The target was a bacterial carbohydrate-binding domain-containing protein.

Target sequence: MFERPEYVCYRAARPIVIDGRLDDPSWQGAPPVALCLADTGGTPRQATTCRLLWDESYLYVAFDCVDDDIWGITTERDRDIFNQEVVELFVDDDCDDYSYIEIEVSPLNAVLDLYMLNRGGVRRGLWDWNSSGLRTAVVVDGDPTRRGTLDRRWTVEIAVPMADFMTAPHLPPQAGDVWHVNLYRIDRGTAGDEYSAWSPPGKIDFHTPERFGRLVFSDRAV

Starting binder sequence: GPPYADRPAIIIVDLEFDKPTTATVEIKVETDKGTQIVTVTKPSDRYGALIVIVAPNPKKVTVTVTDEDGNSATVTVETDKPNGLIVTVKVED

This is the structural model for those sequences.
């Protein structure tokens, strides 16, 4: 039997400013979680750390993505992978393993938001669905004049309005409420593509709601 | 009021069929201001179809689906959610 990982989602004491910099004080109180390889659960070459917080208005998610420049070759080819990297947030707010919000954010802050219906592997996307006020920001931190050793990093902040979670049992959430959530990254590196997940689906298929992790809401403010 | 109280409620009707068909779909929405009935003819995309409607403050939604062979199903969902609901209807031969 697959055991879903758990994340305790603390309450942000103050609204998070969505500017892509992970320097709001509340982030320091949010536990970090590392993504693993989606198919094997192993350690990715490109590390991603995530944090989640909530308040009465938003679910907040942070992605901190390392982008190694192994062997220096990727610096010359960074433009080949600019539009291929993405972080993804999937939220099944009533734990039905069927309906969920999908949000994708690229390093250029291009955003895809849709409502998914996935019944027994038959998938239907409601592409006309839009968040009522999704906020995203991305900061890319790298030195294009350097080759070889990586110091490149990109960070993402996402605020999803609570109103978007239309099937949630309580809005805002109550302490002890559980949503099913997953966090993903696709990295297009010189060593090949890499698919990472918080809760590994066991295969290269992010649309596996029965494998999402458990987001447990806490009213402890940080 | 609350940040999400002014949002029109989204009703997603998720239809499943055993075979490709064109269905007649009746969606009855009971609200605090009365009942609305929407009837649509919807061809399936292979074995499924989606219908989306918007209604203020739905309390009870009844969906009746009849395929072109006369097979039929009815599902009723009650809700107190302000933002939306999903009604799933499978029509079997």
């Amino acid at each position: 039997m697959f055991e879903r990982p758990e994340y305790v989602c603390y309450r942000a004491a103050r609204p998070i400013v969505i500017d892509g910099r992970l320097d709001d004080p509340s982030w320091q109180g949010a536990p970090p979680v590392a993504l693993c390889l989606a198919d094997t659960g192993g350690t990715p070459r490109q590390a991603t750390t995530c944090r989640l917080l909530w308040d009465e208005s938003y679910l907040y998610v942070a992605f901190d993505c390392v982008d190694d420049d192994i062997w220096g070759i990727t610096t010359e080819r960074d433009r080949d992978i600019f539009n291929q990297e993405v972080v993804e947030l999937f939220v099944d707010d009533d734990c039905d393993d069927y309906s969920y919000i999908e949000i994708e954010v690229s390093p250029l802050n291009a955003v895809l938001d849709l409502y998914m219906l996935n019944r027994g592997g038959v998938r239907r996307g409601l592409w006309d669905w839009n968040s009522s006020g999704l906020r995203t920001a991305v900061v890319v931190d790298g030195d294009p004049t350097r080759r070889g050793t990586l110091d490149r990093r990109w960070t993402v902040e996402i605020a999803v309005p609570m109103a978007d979670f239309m099937t949630a049992p309580h809005l805002p959430p109550q302490a002890g409420d559980v949503w099913h959530v997953n966090l993903y990254r696709i990295d297009r590196g010189t060593a090949g593509d890499e698919y990472s997940a918080w809760s590994p689906p066991g295969k290269i298929d992010f649309h596996t709601p029965e494998r999402f992790g458990r987001l447990v809401f806490s009213d402890r403010a940080v | 009021g609350p940040p999400y109280a002014d949002r029109p409620a989204i009703i997603i009707v998720d239809l499943e069929f055993d075979k490709p068909t064109t269905a007649t779909v009746e969606i009855k929405v009971e609200t605090d201001k009365g009942t609305q009935i929407v009837t649509v003819t919807k061809p399936s995309d292979r074995y499924g179809a989606l219908i989306v409607i918007v209604a203020p403050n739905p309390k009870k939604v009844t969906v009746t689906v009849t395929d072109e062979d006369g097979n039929s199903a009815t599902v009723t969902v009650e809700t107190d959610k302000p933002n939306g609901l999903i009604v799933t209807v499978k029509v079997e031969d």

All structures and binding effects described here were computed predictions, not measurements.

## Candidate 1: G84I

Binder Gly84, in strand 7, only grazed the target's Met166. The G84I variant gave a loss in predicted affinity, so the starting design remained the template, the basis for further mutations. No reliable pose emerged for the variant, possibly because this site had little room for a branched side chain.

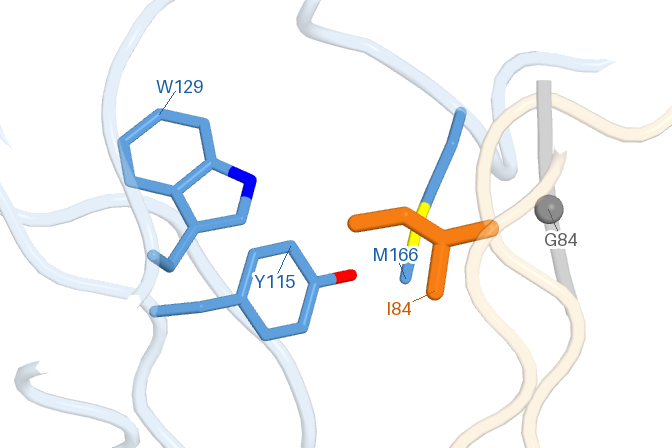
G84I laid onto the template's pose, with the old residue in gray, the new one in orange and target Tyr115, Trp129 and Met166 in blue. In every panel, a dashed line is a polar contact in that particular model; the description keeps to bonds found in a majority of the models.

## Candidate 2: Y4F+D14Q+K81I

Binder Tyr4 lay against target Ala163 and Leu171 and hydrogen-bonded to the latter's backbone. Binder Asp14 hydrogen-bonded to target Tyr98 and touched Leu117, while binder Lys81 rested on target Thr167. With Y4F+D14Q+K81I in place, the binder was predicted to bind far more loosely.

The complex could not be modelled with confidence. Each mutation removed a hydroxyl or a charge, so lost polar interactions were a plausible cause, but none could be blamed individually.

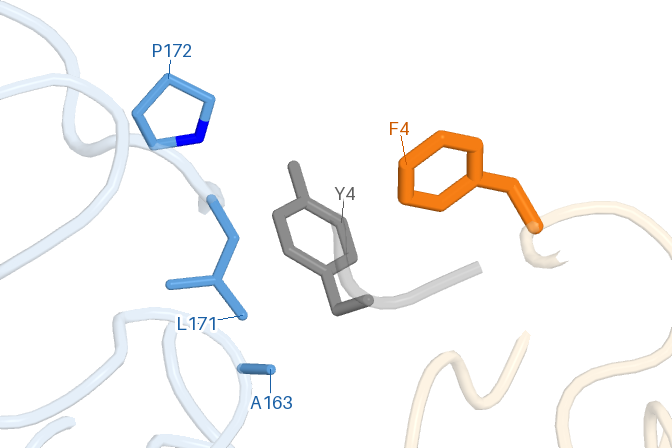
Y4F laid onto the template's pose, beside target Ala163, Leu171 and Pro172.

## Candidate 3: G48K+V52T+I86V

In binder strand 4, Gly48 brushed target Arg124 and Val52 leaned on target Leu126. In strand 7, Ile86 sat among the target's Tyr98, Tyr115, Met166 and Thr167. Against the template, G48K+V52T+I86V lost heavily on predicted affinity.

There was no dependable pose to inspect. A lysine near target Arg124 may have been repelled, and the other mutations reduced nonpolar surface, but these effects were not separated.

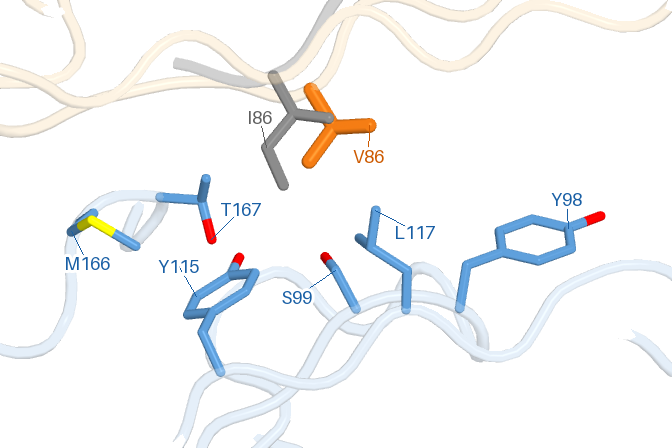
I86V among target Tyr98, Ser99, Tyr115, Leu117, Met166 and Thr167.

## Candidate 4: G84L

This mutation put leucine at binder Gly84, which had lightly touched target Met166. G84L produced a large drop in predicted affinity and left the binder's placement uncertain. Since isoleucine and leucine both did harm despite their different branching, the strand probably needed to approach the target closely here, or to adopt a backbone shape easiest for glycine.

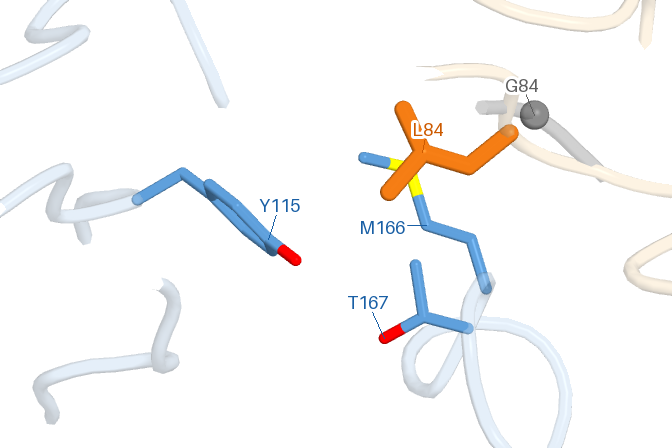
G84L laid onto the template's pose, near target Tyr115, Met166 and Thr167.

## Candidate 5: Y4I

Isoleucine replaced Tyr4, the binder loop residue that contacted target Ala163 and Leu171 and hydrogen-bonded to the Leu171 backbone. Once Y4I was made, the binder was expected to bind about as before, and the template was kept.

Ile4 found no lasting partner. Elsewhere, binder Glu16 stopped packing against target Arg119, and binder Thr88 lost its hydrogen bond to target Tyr98. The contacts did not explain why these losses were tolerated.

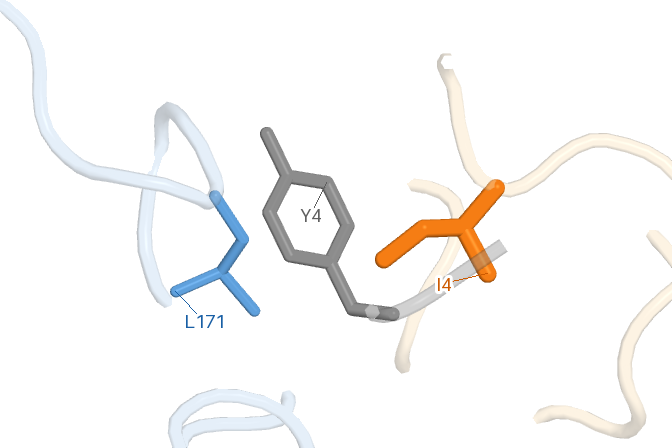
Y4I near target Leu171, with the old binder laid onto the new pose.

## Candidate 6: D14P

Proline replaced Asp14 in binder strand 1, where the aspartate had hydrogen-bonded to target Tyr98 and lain against Leu117. Compared with the template, D14P lost by a wide margin on computed affinity.

No trustworthy pose was obtained. Proline lacks both the carboxylate and the backbone amide hydrogen used in strand pairing, so it may have disturbed the binder's sheet as well as the interface.

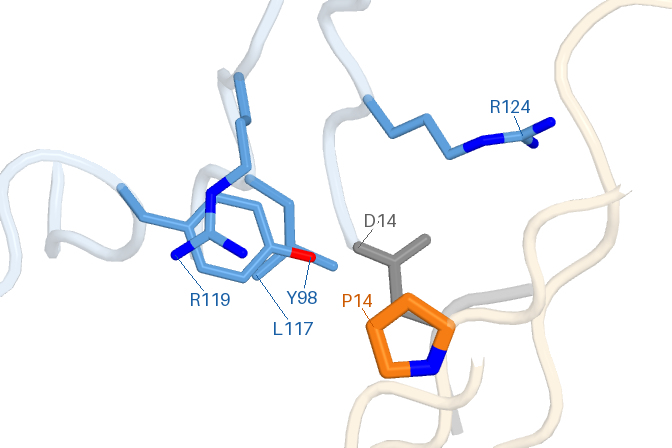
D14P with target Tyr98, Leu117, Arg119 and Arg124.

## Candidate 7: I10V

Ile10, also in binder strand 1, made only glancing contact with target Trp129. The I10V variant left predicted affinity about level and was not carried forward. Val10 settled against target Met166 instead, suggesting that either branched, nonpolar side chain could serve here.

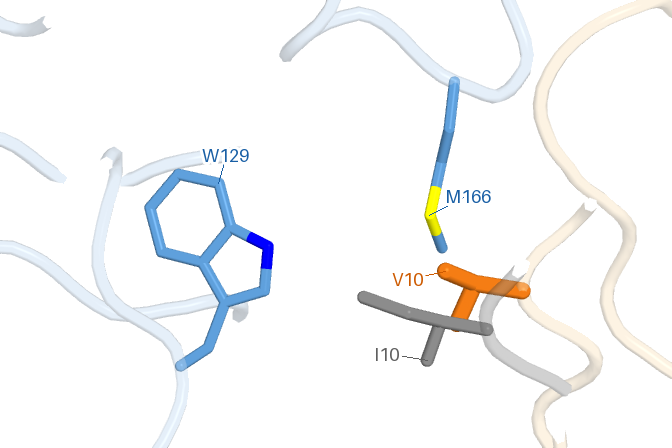
I10V with target Trp129 and Met166.

## Candidate 8: R7L

Arg7, in a binder loop, touched target Ser132, hydrogen-bonded to the backbone of Ala163 and formed a salt bridge with Asp164. Carrying R7L, the binder was predicted to hold the target much as before, so the template did not change.

Leu7 merely skimmed target Ala163. The arginine's polar interactions may have been worth little overall, as is common where water competes for the same groups.

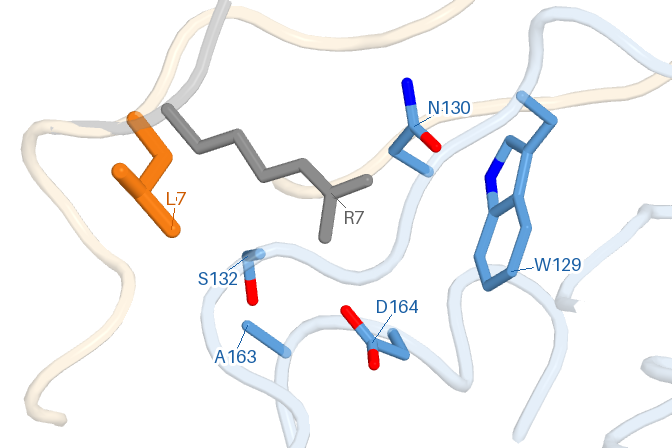
R7L with target Trp129, Asn130, Ser132, Ala163 and Asp164.

## Candidate 9: L85V+I86K

In binder strand 7, Leu85 had no consistent target contact, whereas Ile86 nestled among target Tyr98, Tyr115, Met166 and Thr167. Against the template, L85V+I86K roughly tied on predicted affinity and was set aside.

Val85 grazed target Met166. Lys86 formed salt bridges with target Asp94 and Asp96, hydrogen-bonded to Ser99 and still touched Thr167. The pose shifted: binder Tyr4 traded its packing against target Ala163 and Leu171 for Ser132 and Gly133, binder Arg7 reached target Asn130, and binder Ile12 left target Met166. New polar contacts seemed to offset lost nonpolar ones.

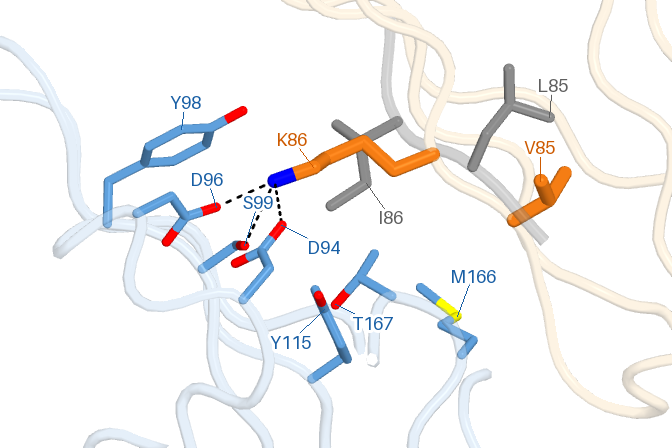
L85V+I86K with target Asp94, Asp96, Tyr98, Ser99, Tyr115, Met166 and Thr167.

## Candidate 10: N83L

Asn83, in the binder loop before strand 7, hydrogen-bonded to the backbone of target Ala163 and lay against that residue and Met166. N83L brought a gain in predicted affinity, and this variant became the template.

Leu83 kept the packing without the hydrogen bond. Binder Thr88 also switched from hydrogen bonding with target Tyr98 to packing against it. The target's alanine and methionine offered a nonpolar patch, which probably suited leucine better than an amide that had to shed water.

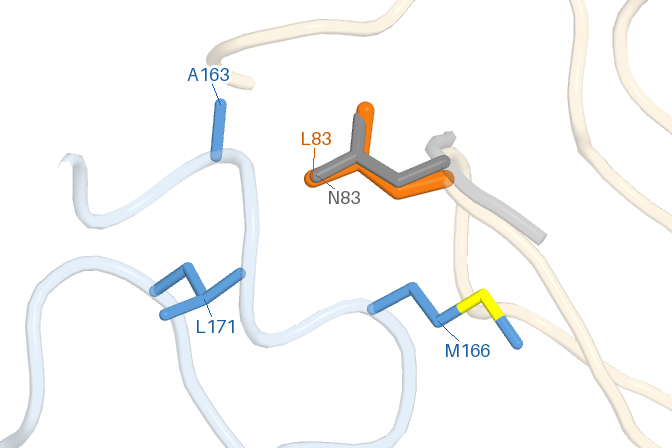
N83L with target Ala163, Met166 and Leu171.

## Candidate 11: A49V+T88E

Binder Ala49, in strand 4, just reached target Arg124, and binder Thr88, in strand 7, rested on target Tyr98. Once A49V+T88E was introduced, the binder was predicted to bind more tightly, and both mutations entered the template.

Val49 met target Leu126, while Glu88 stayed against target Tyr98 and formed a salt bridge with Arg119. Binder Asp14 gained a salt bridge to target Arg124, and binder Tyr4 added contact with target Pro172 and a hydrogen bond to the Glu56 backbone. Packing was lost between binder Glu16 and target Arg119, and between binder Leu50 and target Leu117 and Arg124. Better charge pairing with the target's arginines was a likely contributor, although neither mutation was tested alone.

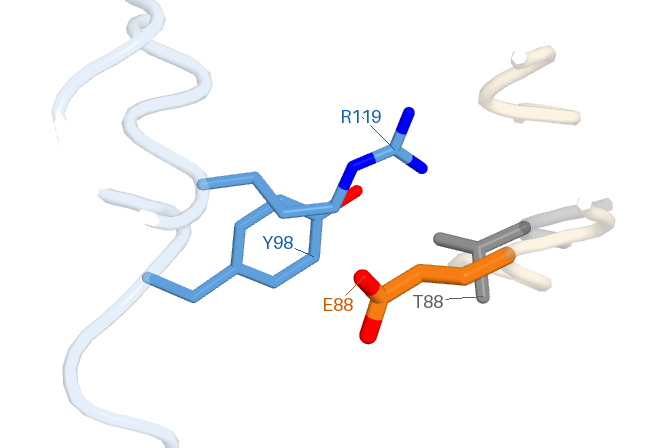
T88E with target Tyr98 and Arg119.

## Candidate 12: L85F

In the current template, binder Leu85 lightly touched target Met166 and Thr167. L85F led to a loss in predicted affinity and was dropped.

Phe85 only brushed target Thr167, so the larger ring added no useful contact. It may have fitted the binder's own fold less well than leucine or the valine tried earlier, but the interface contacts left the cause unclear.

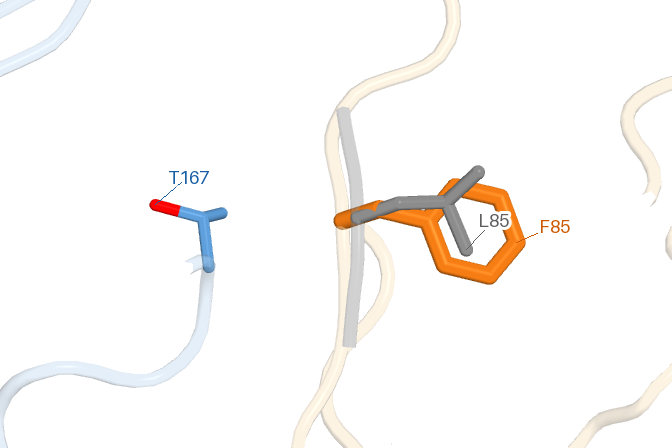
L85F beside target Thr167.

## Candidate 13: D14T+V49I+E88L

Binder Asp14 hydrogen-bonded to target Tyr98, touched that ring and Leu117, and formed a salt bridge with Arg124. Binder Val49 lay on target Leu126, and binder Glu88 contacted target Tyr98 and paired with Arg119. With D14T+V49I+E88L, the binder was expected to bind much more loosely, and the template stood.

Thr14 retained only the hydrogen bond, Ile49 grazed target Arg124, and Leu88 leaned on target Arg119 with no charge to offer. Binder Glu16 and Leu50 regained packing against target Arg119 and Arg124 respectively, while binder Tyr4 lost its contacts with target Glu56 and Pro172. Removing the carboxylates that faced the arginines was the likeliest cause, though V49I may have shared in it.

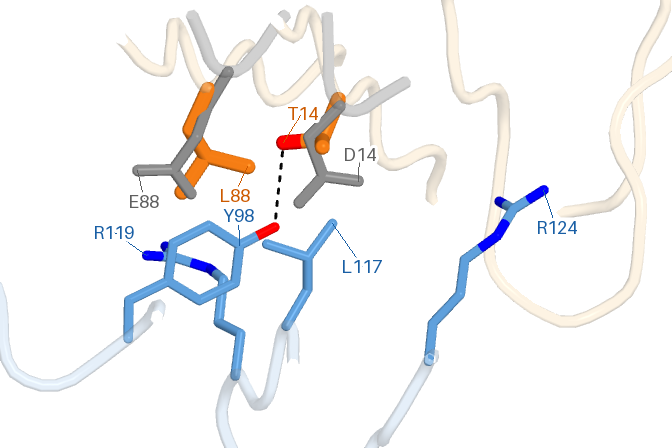
D14T+E88L with target Tyr98, Leu117, Arg119 and Arg124.

## Candidate 14: R7L

R7L was tried again, now in a template where binder Arg7 made only faint contact with target Ala163. Against this template, the variant won on predicted affinity and took its place.

Leu7 touched the same residue just as faintly, so the contacts did not account for the gain. One possible difference from the tie in candidate 8 was that the arginine no longer had a salt bridge or hydrogen bond to give up.

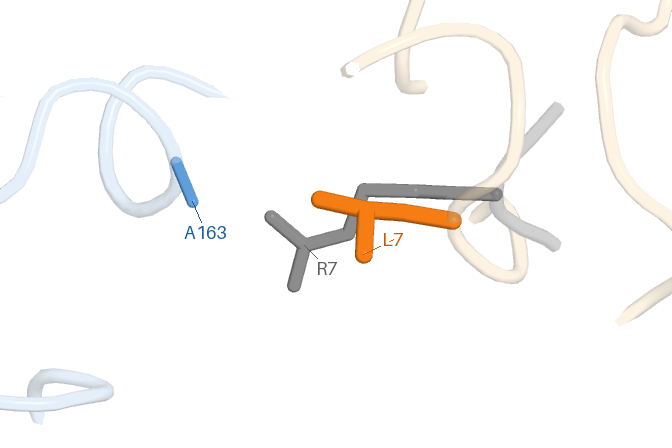
R7L beside target Ala163.

## Candidate 15: P2N+Y47F+V49A

Pro2, in the binder's opening loop, skimmed target Glu56 and Ser57. In binder strand 4, Tyr47 rested on target Val122 and Val49 on target Leu126. P2N+Y47F+V49A yielded a gain in predicted affinity and became the template.

Asn2 hydrogen-bonded to the backbone of target Leu171, Phe47 lay against target Val122 and Arg124, and Ala49 still reached target Leu126. Binder Ile51 also gained contact with target Asp128 and Trp129. The new hydrogen bond and a closer fit of strand 4 could each have helped. The return to alanine suggested that Val49 was dispensable, and hinted that T88E had mattered more in candidate 11.

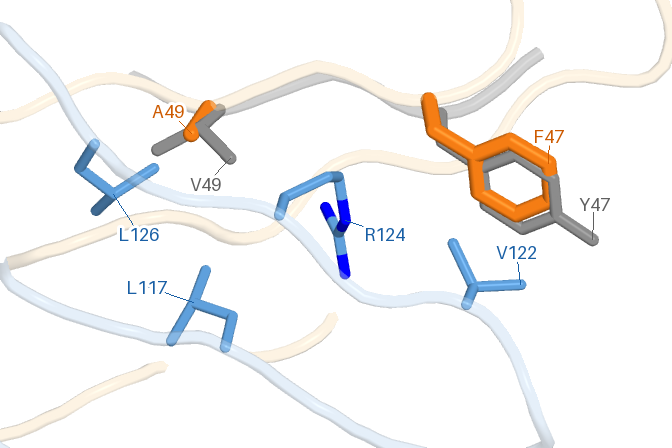
Y47F+V49A with target Leu117, Val122, Arg124 and Leu126.

## The final design

Candidate 15 was the best overall, with predicted binding far better than that of the starting design. Its net mutations were P2N+R7L+Y47F+N83L+T88E, and its interface was modelled with confidence.

Final binder sequence: GNPYADLPAIIIVDLEFDKPTTATVEIKVETDKGTQIVTVTKPSDRFGALIVIVAPNPKKVTVTVTDEDGNSATVTVETDKPLGLIVEVKVED

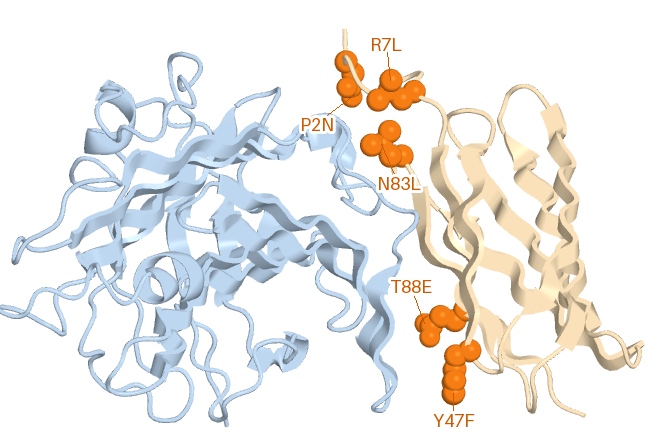
The final complex, with the target in pale blue, the binder in pale orange and side chains that differ from the start as orange spheres.

## What the predictions favored

The predictions favored nonpolar side chains over the target's hydrophobic surface. Binder Leu83 covered target Ala163, Met166 and Leu171, and its benefit was seen in isolation. Binder Ile10, Ile12 and Ile86 lined the area around target Tyr115 and Met166, although a variant with lysine at position 86 tied in a shifted pose. Binder Phe47, Ala49 and Ile51 followed the target from Val122 to Trp129.

Acidic side chains were favored opposite the target's arginines, with binder Asp14 pairing with Arg124 and binder Glu88 with Arg119, both beside target Tyr98. Much of that evidence came from combined mutations. Among the binder's loops, Lys81 paired with target Asp94, and Asn2 and Tyr4 hydrogen-bonded to the target backbone. Tyr4 had been replaceable by isoleucine in the starting design, and leucine at position 7 helped only in a later template.

Glycine appeared best left at binder position 84, and less certainly at 48. In the final model, their backbones hydrogen-bonded to target Met166 and Arg124 respectively. The predictions argued against bulky side chains at binder position 84, phenylalanine at 85, proline at 14, and combinations that removed the acids facing the target's arginines.